The target is a RimI-like enzyme, named for the acetylase of ribosomal protein S18; the sequence used may be a single domain of it. The binding site combines a helical surface with neighboring strands, and the binder is a nanobody of 116 residues.

Target sequence: MVNAASSSVRVRSANANDLDALVELSVGIQQLHATGRPDLFRAPERASLRDFLRSRLDDTSIVLVAVDDGRAVGYVLAEELRRPVSPFRHPSHSLYVHHIAVAPYSQRTGVGKLLLDEISTYASSMGADAVRLDSWAFNDDAHDFFRTQGFVASNIVFERPLSAPTSSADR

Starting nanobody: QLQLVESGGGLVQAGGSLRLSCTASGSYNAMGWFRQGPGKEREFVAVILWRSGLRYYVDSVKGRFTISRDNAKNTLYLQMNSLKSEDTAVYYCAARTRSYPKKYYWGKGTRVTVSS

Here is the predicted structure of the unmutated complex.
Amino acid sequence: MVNAASSSVRVRSANANDLDALVELSVGIQQLHATGRPDLFRAPERASLRDFLRSRLDDTSIVLVAVDDGRAVGYVLAEELRRPVSPFRHPSHSLYVHHIAVAPYSQRTGVGKLLLDEISTYASSMGADAVRLDSWAFNDDAHDFFRTQGFVASNIVFERPLSAPTSSADR
Amino acid sequence: QLQLVESGGGLVQAGGSLRLSCTASGSYNAMGWFRQGPGKEREFVAVILWRSGLRYYVDSVKGRFTISRDNAKNTLYLQMNSLKSEDTAVYYCAARTRSYPKKYYWGKGTRVTVSS
């Protein structure tokens, strides 16, 4: 007997009817970042997230939704990137993942893998060199997940704080 | 065994339309079309992902060709509109399985000739 969650989850392109669900999934991502670096990331605000996601559905972005029994349980937002040759770099062609989110009660059920597998198939079919993403240093669970999916670190950004942090409210 | 059977090729006048079909046996993660013109290398035309329905096209056919599928019939289509003489080629159906995602399986091809 196959795992019902794994066997019943479908992946398709998102459309305008998915917008409410995409917003709720994106709140989770934004809250995680706002908790990890509140100095950099705004607390989630649904109307702003909705406007952002609506725009991504209308441009050249790739937005896939994972659906289980009629419910959206995860999504991925990605973008095709082509970099021309420069004095410092060879040209490159990649698919960049901006967001990947899975509903809390669907985590560890293979939904994230399904979304990344579909993105990877798309990237390879168009002849891209790689699937790329970045993840903030505080997000250990995401790092572990990406490593299990075959991602390797390719760039590390170092930061040197110059002053004691002050609350935005004190300014 | 994976089998891919193309049909729908033929002679058509420039500006005309033609619809190619590819009937497949088996399970895939992506299917697409390649073509080989006289004296040329085989080149990518279009792909559709079987799970998500995402599509990708070579620039020279964007807006003129549409790839689609019928899951019930396990059939891939290529609708070719506004055909040009440079579209003359043997068109090959291609598929990638989940088990061997780096390897294309090929059909025998169907010839499309676009006359002026």
């Amino acid at each position: 007997m196959v795992n019902a969650a794994s066997s019943s989850v479908r992946v398709r392109s998102a459309n305008a009817n998915d917008l409410d669900a995409l917003v709720e999934l994106s709140v989770g991502i934004q809250q995680l970042h706002a908790t990890g670096r509140p100095d950099l990331f705004r607390a989630p605000e649904r109307a702003s997230l909705r406007d952002f996601l609506r725009s991504r559905l209308d441009d050249t972005s790739i937005v896939l939704v994972a659906v289980d029994d009629g419910r959206a349980v995860g999504y991925v937002l990605a973008e095709e990137l082509r970099r021309p040759v420069s004095p410092f770099r060879h040209p490159s062609h990649s698919l960049y993942v901006h967001h990947i989110a899975v509903a809390p009660y669907s985590q560890r059920t293979g939904v994230g893998k399904l979304l990344l597998d579909e993105i990877s198939t798309y990237a390879s079919s168009m002849g891209a060199d790689a699937v790329r993403l970045d993840s903030w240093a505080f997000n250990d669970d995401a790092h572990d997940f990406f490593r299990t999916q075959g991602f390797v670190a390719s760039n590390i950004v170092f930061e040197r704080p110059l002053s004691a942090p002050t609350s935005s409210a004190d300014r | 065994q994976l089998q891919l059977v193309e049909s729908g090729g033929g002679l058509v006048q420039a500006g005309g339309s033609l619809r190619l079909s590819c009937t497949a046996s088996g399970s895939y993660n992506a299917m697409g079309w390649f073509r080989q013109g006289p004296g040329k290398e085989r080149e990518f035309v279009a792909v559709i992902l079987w799970r998500s329905g995402l599509r990708y096209y070579v620039d020279s056919v964007k807006g003129r060709f549409t790839i689609s599928r019928d899951n019930a019939k396990n059939t891939l289509y290529l609708q070719m509109n506004s055909l040009k003489s440079e579209d003359t080629a043997v068109y090959y159906c291609a598929a990638r399985t989940r088990s061997y995602p780096k390897k294309y399986y090929w059909g025998k091809g169907t010839r499309v000739t676009v006359s002026s």

Residues are numbered sequentially along each chain, not by an antibody scheme. All structures and binding effects here come from prediction, not measurement. Every mutation is in the nanobody, and each design is compared with its parent, the best design up to that point.

Q: Nanobody N29 only grazes target T121. Is N29I likely to harm binding?

A: No, it is predicted to help greatly, and this design becomes the parent. I29 packs against target T121. Threonine carries a methyl group as well as a hydroxyl, and isoleucine probably offers it a better nonpolar surface than asparagine does.

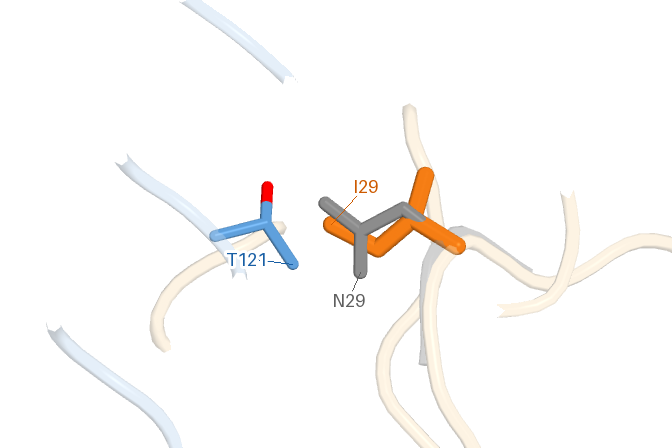
N29I beside target T121, with the old side chain gray, the new one orange and the target blue. In every panel, a dashed line is a polar contact in that particular model; only those that persist from model to model count as bonds in the text.

Q: Nanobody R55 hydrogen-bonds through its backbone to target Y122. Would an R55I variant lose grip on the target?

A: No, its predicted grip stays about the same, and the parent is retained. I55 makes the same backbone bond, which may explain why the arginine side chain is not missed.

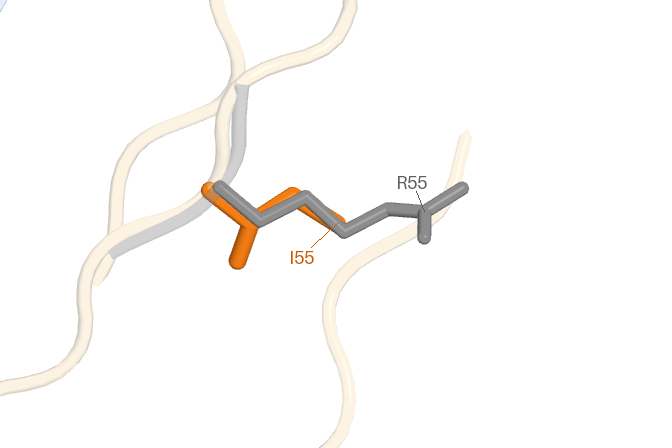
R55I, with no target residue near enough to draw.

Q: Nanobody R96 hydrogen-bonds to target S124 and S125, while Y100 makes no lasting contact. Would R96L with Y100N be worth keeping?

A: No, predicted binding declines. L96 packs against target S125 but cannot replace arginine's hydrogen bonds. Elsewhere, nanobody Y104 gains a bond to the S125 backbone, and nanobody L54 loses its packing with target L64. Leucine may be too nonpolar for the serines, though this design does not separate the mutations.

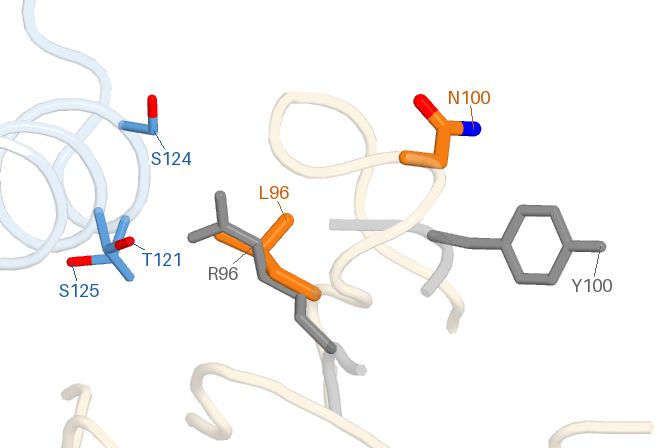
R96L and Y100N, with target T121, S124 and S125.

Q: Nanobody V47 rests on target S125, and L49 lies against target E118, T121 and Y122. Is V47A with L49F likely to be harmful?

A: Yes, likely very harmful, and no reliable bound arrangement emerges. Alanine may leave a gap against the helix, or phenylalanine may crowd it; either or both could be responsible.

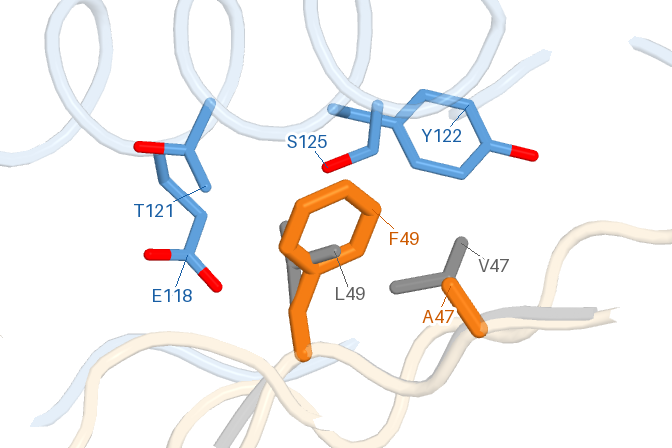
V47A and L49F laid onto the parent's pose, with target E118, T121, Y122 and S125.

Q: Nanobody S52 packs against target V11 and E118, bonding to E118 through both side chain and backbone. Nanobody R55 makes its backbone bond to target Y122. Would S52T with R55T loosen the grip?

A: Yes, the predicted grip loosens sharply, and the nanobody's placement becomes uncertain. Since position 55 tolerates isoleucine, suspicion leans toward S52T, whose extra methyl might disturb the bonds to target E118. Neither mutation is tested alone, however.

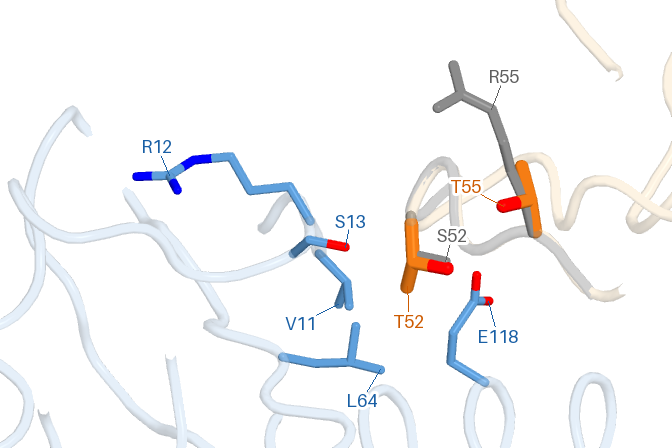
S52T and R55T on the parent's pose, with target V11, R12, S13, L64 and E118.

Q: Nanobody A30 brushes target T121 and S125, and R96 bonds to target S124 and S125. Would A30V with R96L be worth adopting?

A: No, computed binding falls steeply, with no dependable complex. The earlier design containing R96L still has a defined interface, which suggests that extra bulk at position 30 adds to the damage.

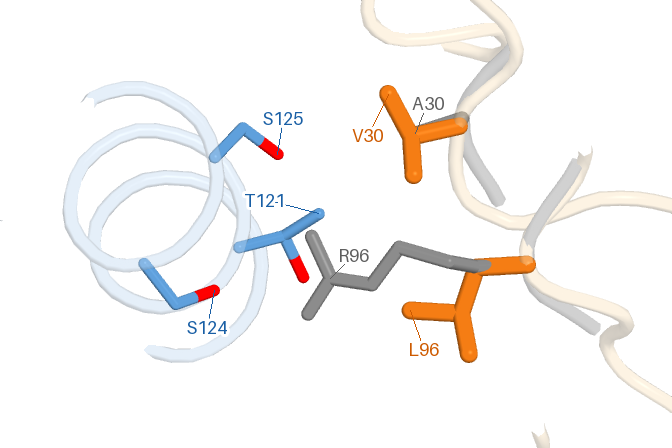
A30V and R96L on the parent's pose, with target T121, S124 and S125.

Q: Nanobody L54 nestles against target I62, L64 and Y122, while A30 skims target T121 and S125. Is A30N with L54Y likely to hurt binding?

A: Yes, a large loss is predicted, and the new contacts cannot be trusted. Both side chains grow and gain polar groups. Tyrosine may fit the hydrophobic patch poorly, and asparagine may lack room beside the helix.

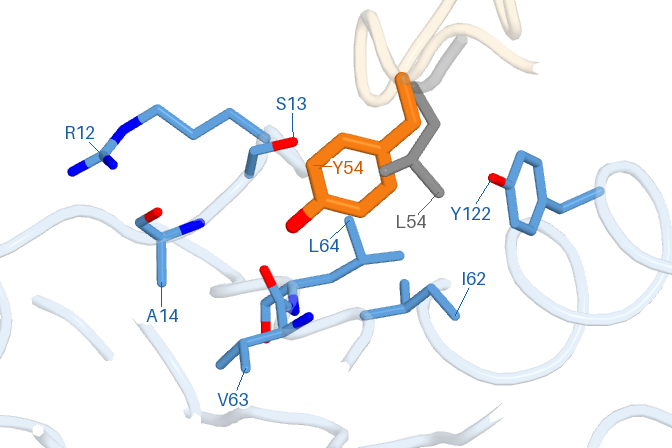
L54Y on the parent's pose, with nearby target residues including I62, L64 and Y122.

Q: Nanobody V47 touches target S125, and the R55 backbone bonds to target Y122. Would a design with V47H and R55Y lose its hold?

A: Yes, its modelled hold is far weaker, with no clear docking position. Histidine may be too large or polar for valine's place, although the tyrosine could also contribute.

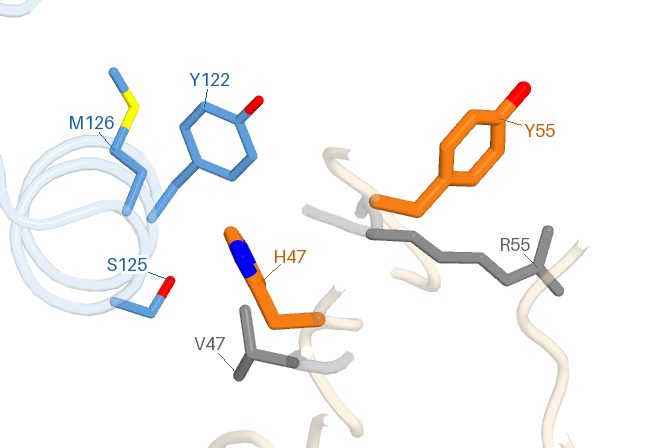
V47H and R55Y, with target Y122, S125 and M126.

Q: Nanobody L54 covers target I62, L64 and Y122, and R96 bonds to target S124 and S125. Would L54K with R96Y be worth keeping?

A: No, predicted binding is much poorer, and the complex is left undefined. Burying lysine's charge against hydrophobic residues is a plausible cost, but a rigid aromatic ring at position 96 may share the blame.

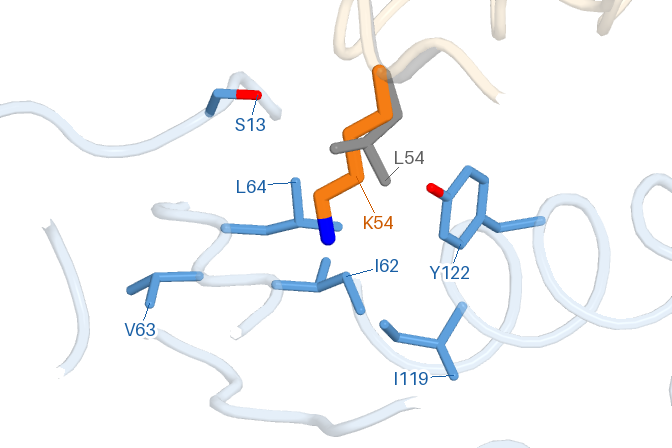
L54K on the parent's pose, with target residues including I62, L64, I119 and Y122.

Q: Nanobody R96 bonds to target S124 and S125, and Y100 has no regular partner on the target. Is R96K with Y100N likely to be harmful?

A: No, likely beneficial, and both mutations join N29I in the new parent. K96 packs against target S125 without arginine's hydrogen bonds. Nanobody F44 now meets target M126, and nanobody Y104 bonds to the target's S125 backbone.

The design with R96L and Y100N differs only at position 96, so lysine is favored over leucine in this setting. Both gain the Y104 bond, which therefore cannot explain the difference. Lysine's flexible, polar-tipped chain may suit the serines while letting its neighbors settle. The contribution of Y100N is unresolved.

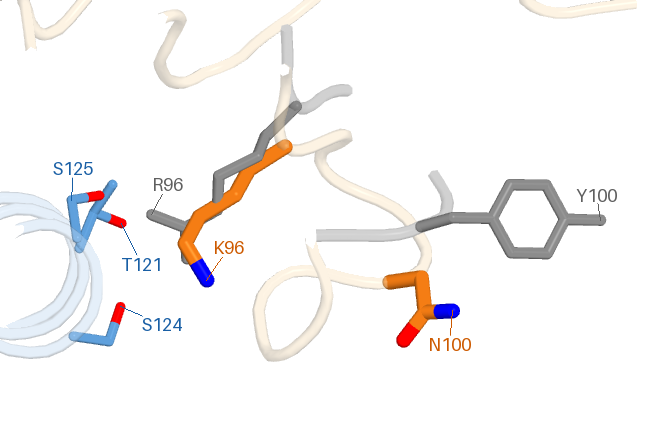
R96K and Y100N, with target T121, S124 and S125.

Q: Nanobody I29 sits against target T121. Would an I29F variant lose grip?

A: Yes, its predicted grip loosens drastically, and no convincing binding mode remains. This single mutation shows that being hydrophobic is not enough here. Isoleucine probably fits a space that asparagine fills poorly and a phenyl ring overfills.

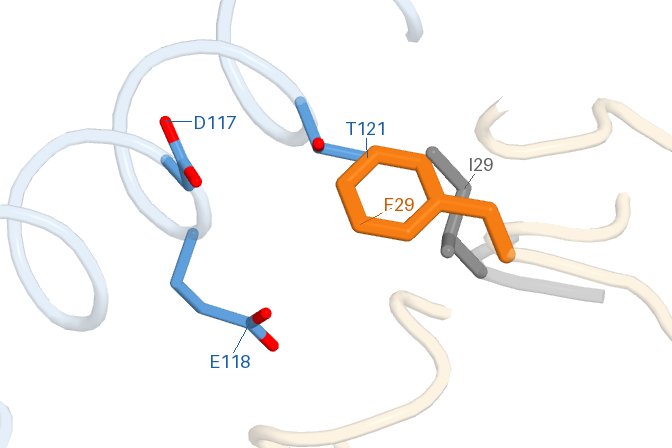
I29F on the parent's pose, with target D117, E118 and T121.

Q: Nanobody S52 touches target V11 and bonds to E118. Nanobody Y56 hydrogen-bonds to target E80 and R82 and packs against E80, Y122 and M126. Would S52A with Y56P be worth adopting?

A: No, expected binding drops heavily, and the nanobody cannot be placed with confidence. Alanine removes serine's hydroxyl, while proline removes tyrosine's ring and hydroxyl and may distort the backbone. Any of these could matter.

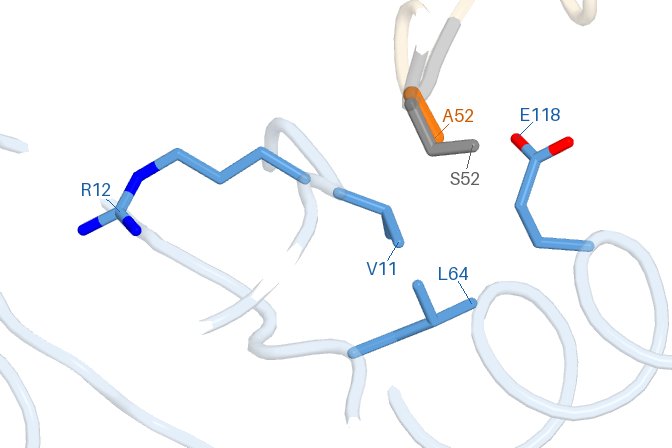
S52A, with target V11, R12, L64 and E118.

Q: Nanobody A30 makes only glancing contact with target T121 and S125. Is A30I likely to harm binding?

A: Yes, the predicted harm is severe, leaving no credible bound structure. This time position 30 is changed alone. Together with the valine and asparagine designs, the result suggests that alanine's light contact does not mean there is room to spare.

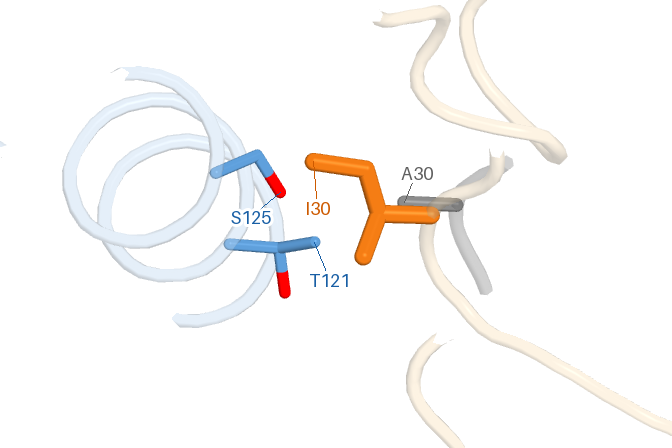
A30I on the parent's pose, with target T121 and S125.

Q: Neither W50 nor R98 of the nanobody touches the target consistently. Would W50S with R98P loosen the grip?

A: No, the predicted grip tightens, and both mutations pass into the parent. S50 and P98 make no persistent target contact either, so contacts do not explain the gain. Proline might steady its loop, or losing tryptophan might let neighboring residues settle, but neither mutation can be credited separately.

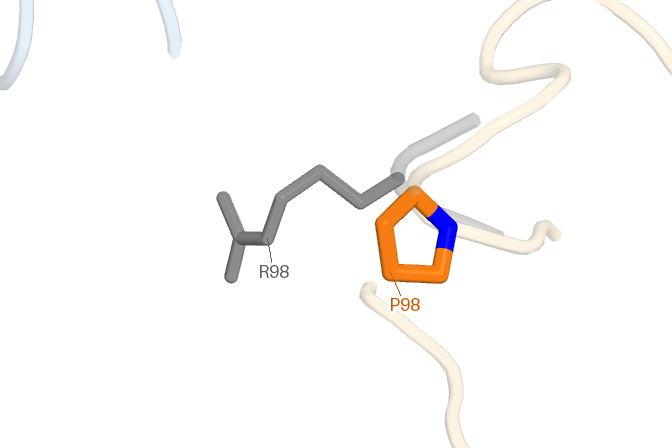
R98P, with no target residue close enough to show.

Q: Nanobody Y56 bonds to target E80 and R82 and lies against E80, Y122 and M126. Would Y56W be worth keeping?

A: No, computed binding declines greatly. W56 still bonds to target E80 and packs against Y122 and M126, but the R82 bond and the E80 packing disappear. Tyrosine's hydroxyl can both donate and accept a hydrogen bond, whereas tryptophan's ring NH only donates. That probably makes tyrosine the better bridge between glutamate and arginine.

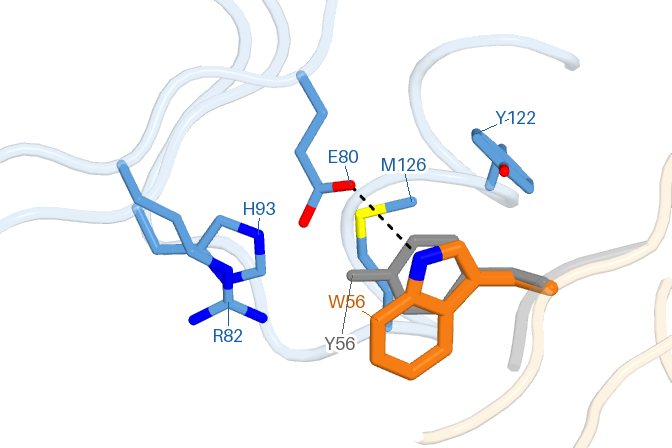
Y56W, with target E80, R82, H93, Y122 and M126.

The best design overall carries N29I, W50S, R96K, R98P and Y100N. It ranks far above the starting nanobody, and its interface is predicted with confidence.

Final sequence: QLQLVESGGGLVQAGGSLRLSCTASGSYIAMGWFRQGPGKEREFVAVILSRSGLRYYVDSVKGRFTISRDNAKNTLYLQMNSLKSEDTAVYYCAAKTPSNPKKYYWGKGTRVTVSS

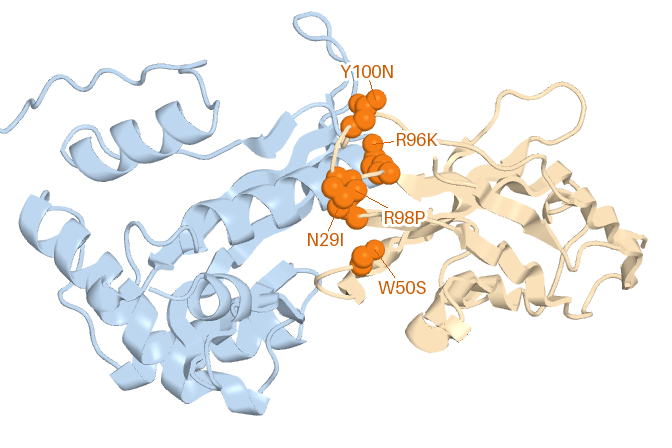
The final complex, with the target pale blue, the nanobody pale orange and side chains that differ from the start as orange spheres.

The predictions favor a binder that lays medium-sized aliphatic side chains along the target helix: I29 on target T121, V47 on target S125, and L49 across target E118, T121 and Y122. Nanobody L54 extends this surface to target I62 and L64. Of these positions, only 29 is varied alone, and there isoleucine far outranks asparagine and phenylalanine.

Around that core, the favored designs keep a small hydroxyl side chain, S52, for target E118, and a tyrosine, Y56, for target E80 and R82. Nanobody R51 lies against target V11, L114 and E118, while position 55 bonds through its backbone and accepts arginine or isoleucine. Near target S124 to M126, the predictions favor nanobody K96, introduced with N100 and accompanied by contacts from F44 and Y104. Nanobody S50 and P98 help as a pair without steady contacts of their own.

The predictions argue against enlarging nanobody A30, placing phenylalanine at 29 or tryptophan at 56, and choosing leucine over lysine at 96. With less certainty, because the mutations come in pairs, they also discourage reshaping V47, L49 or S52, putting proline at 56, and bringing charge or a larger polar ring to position 54.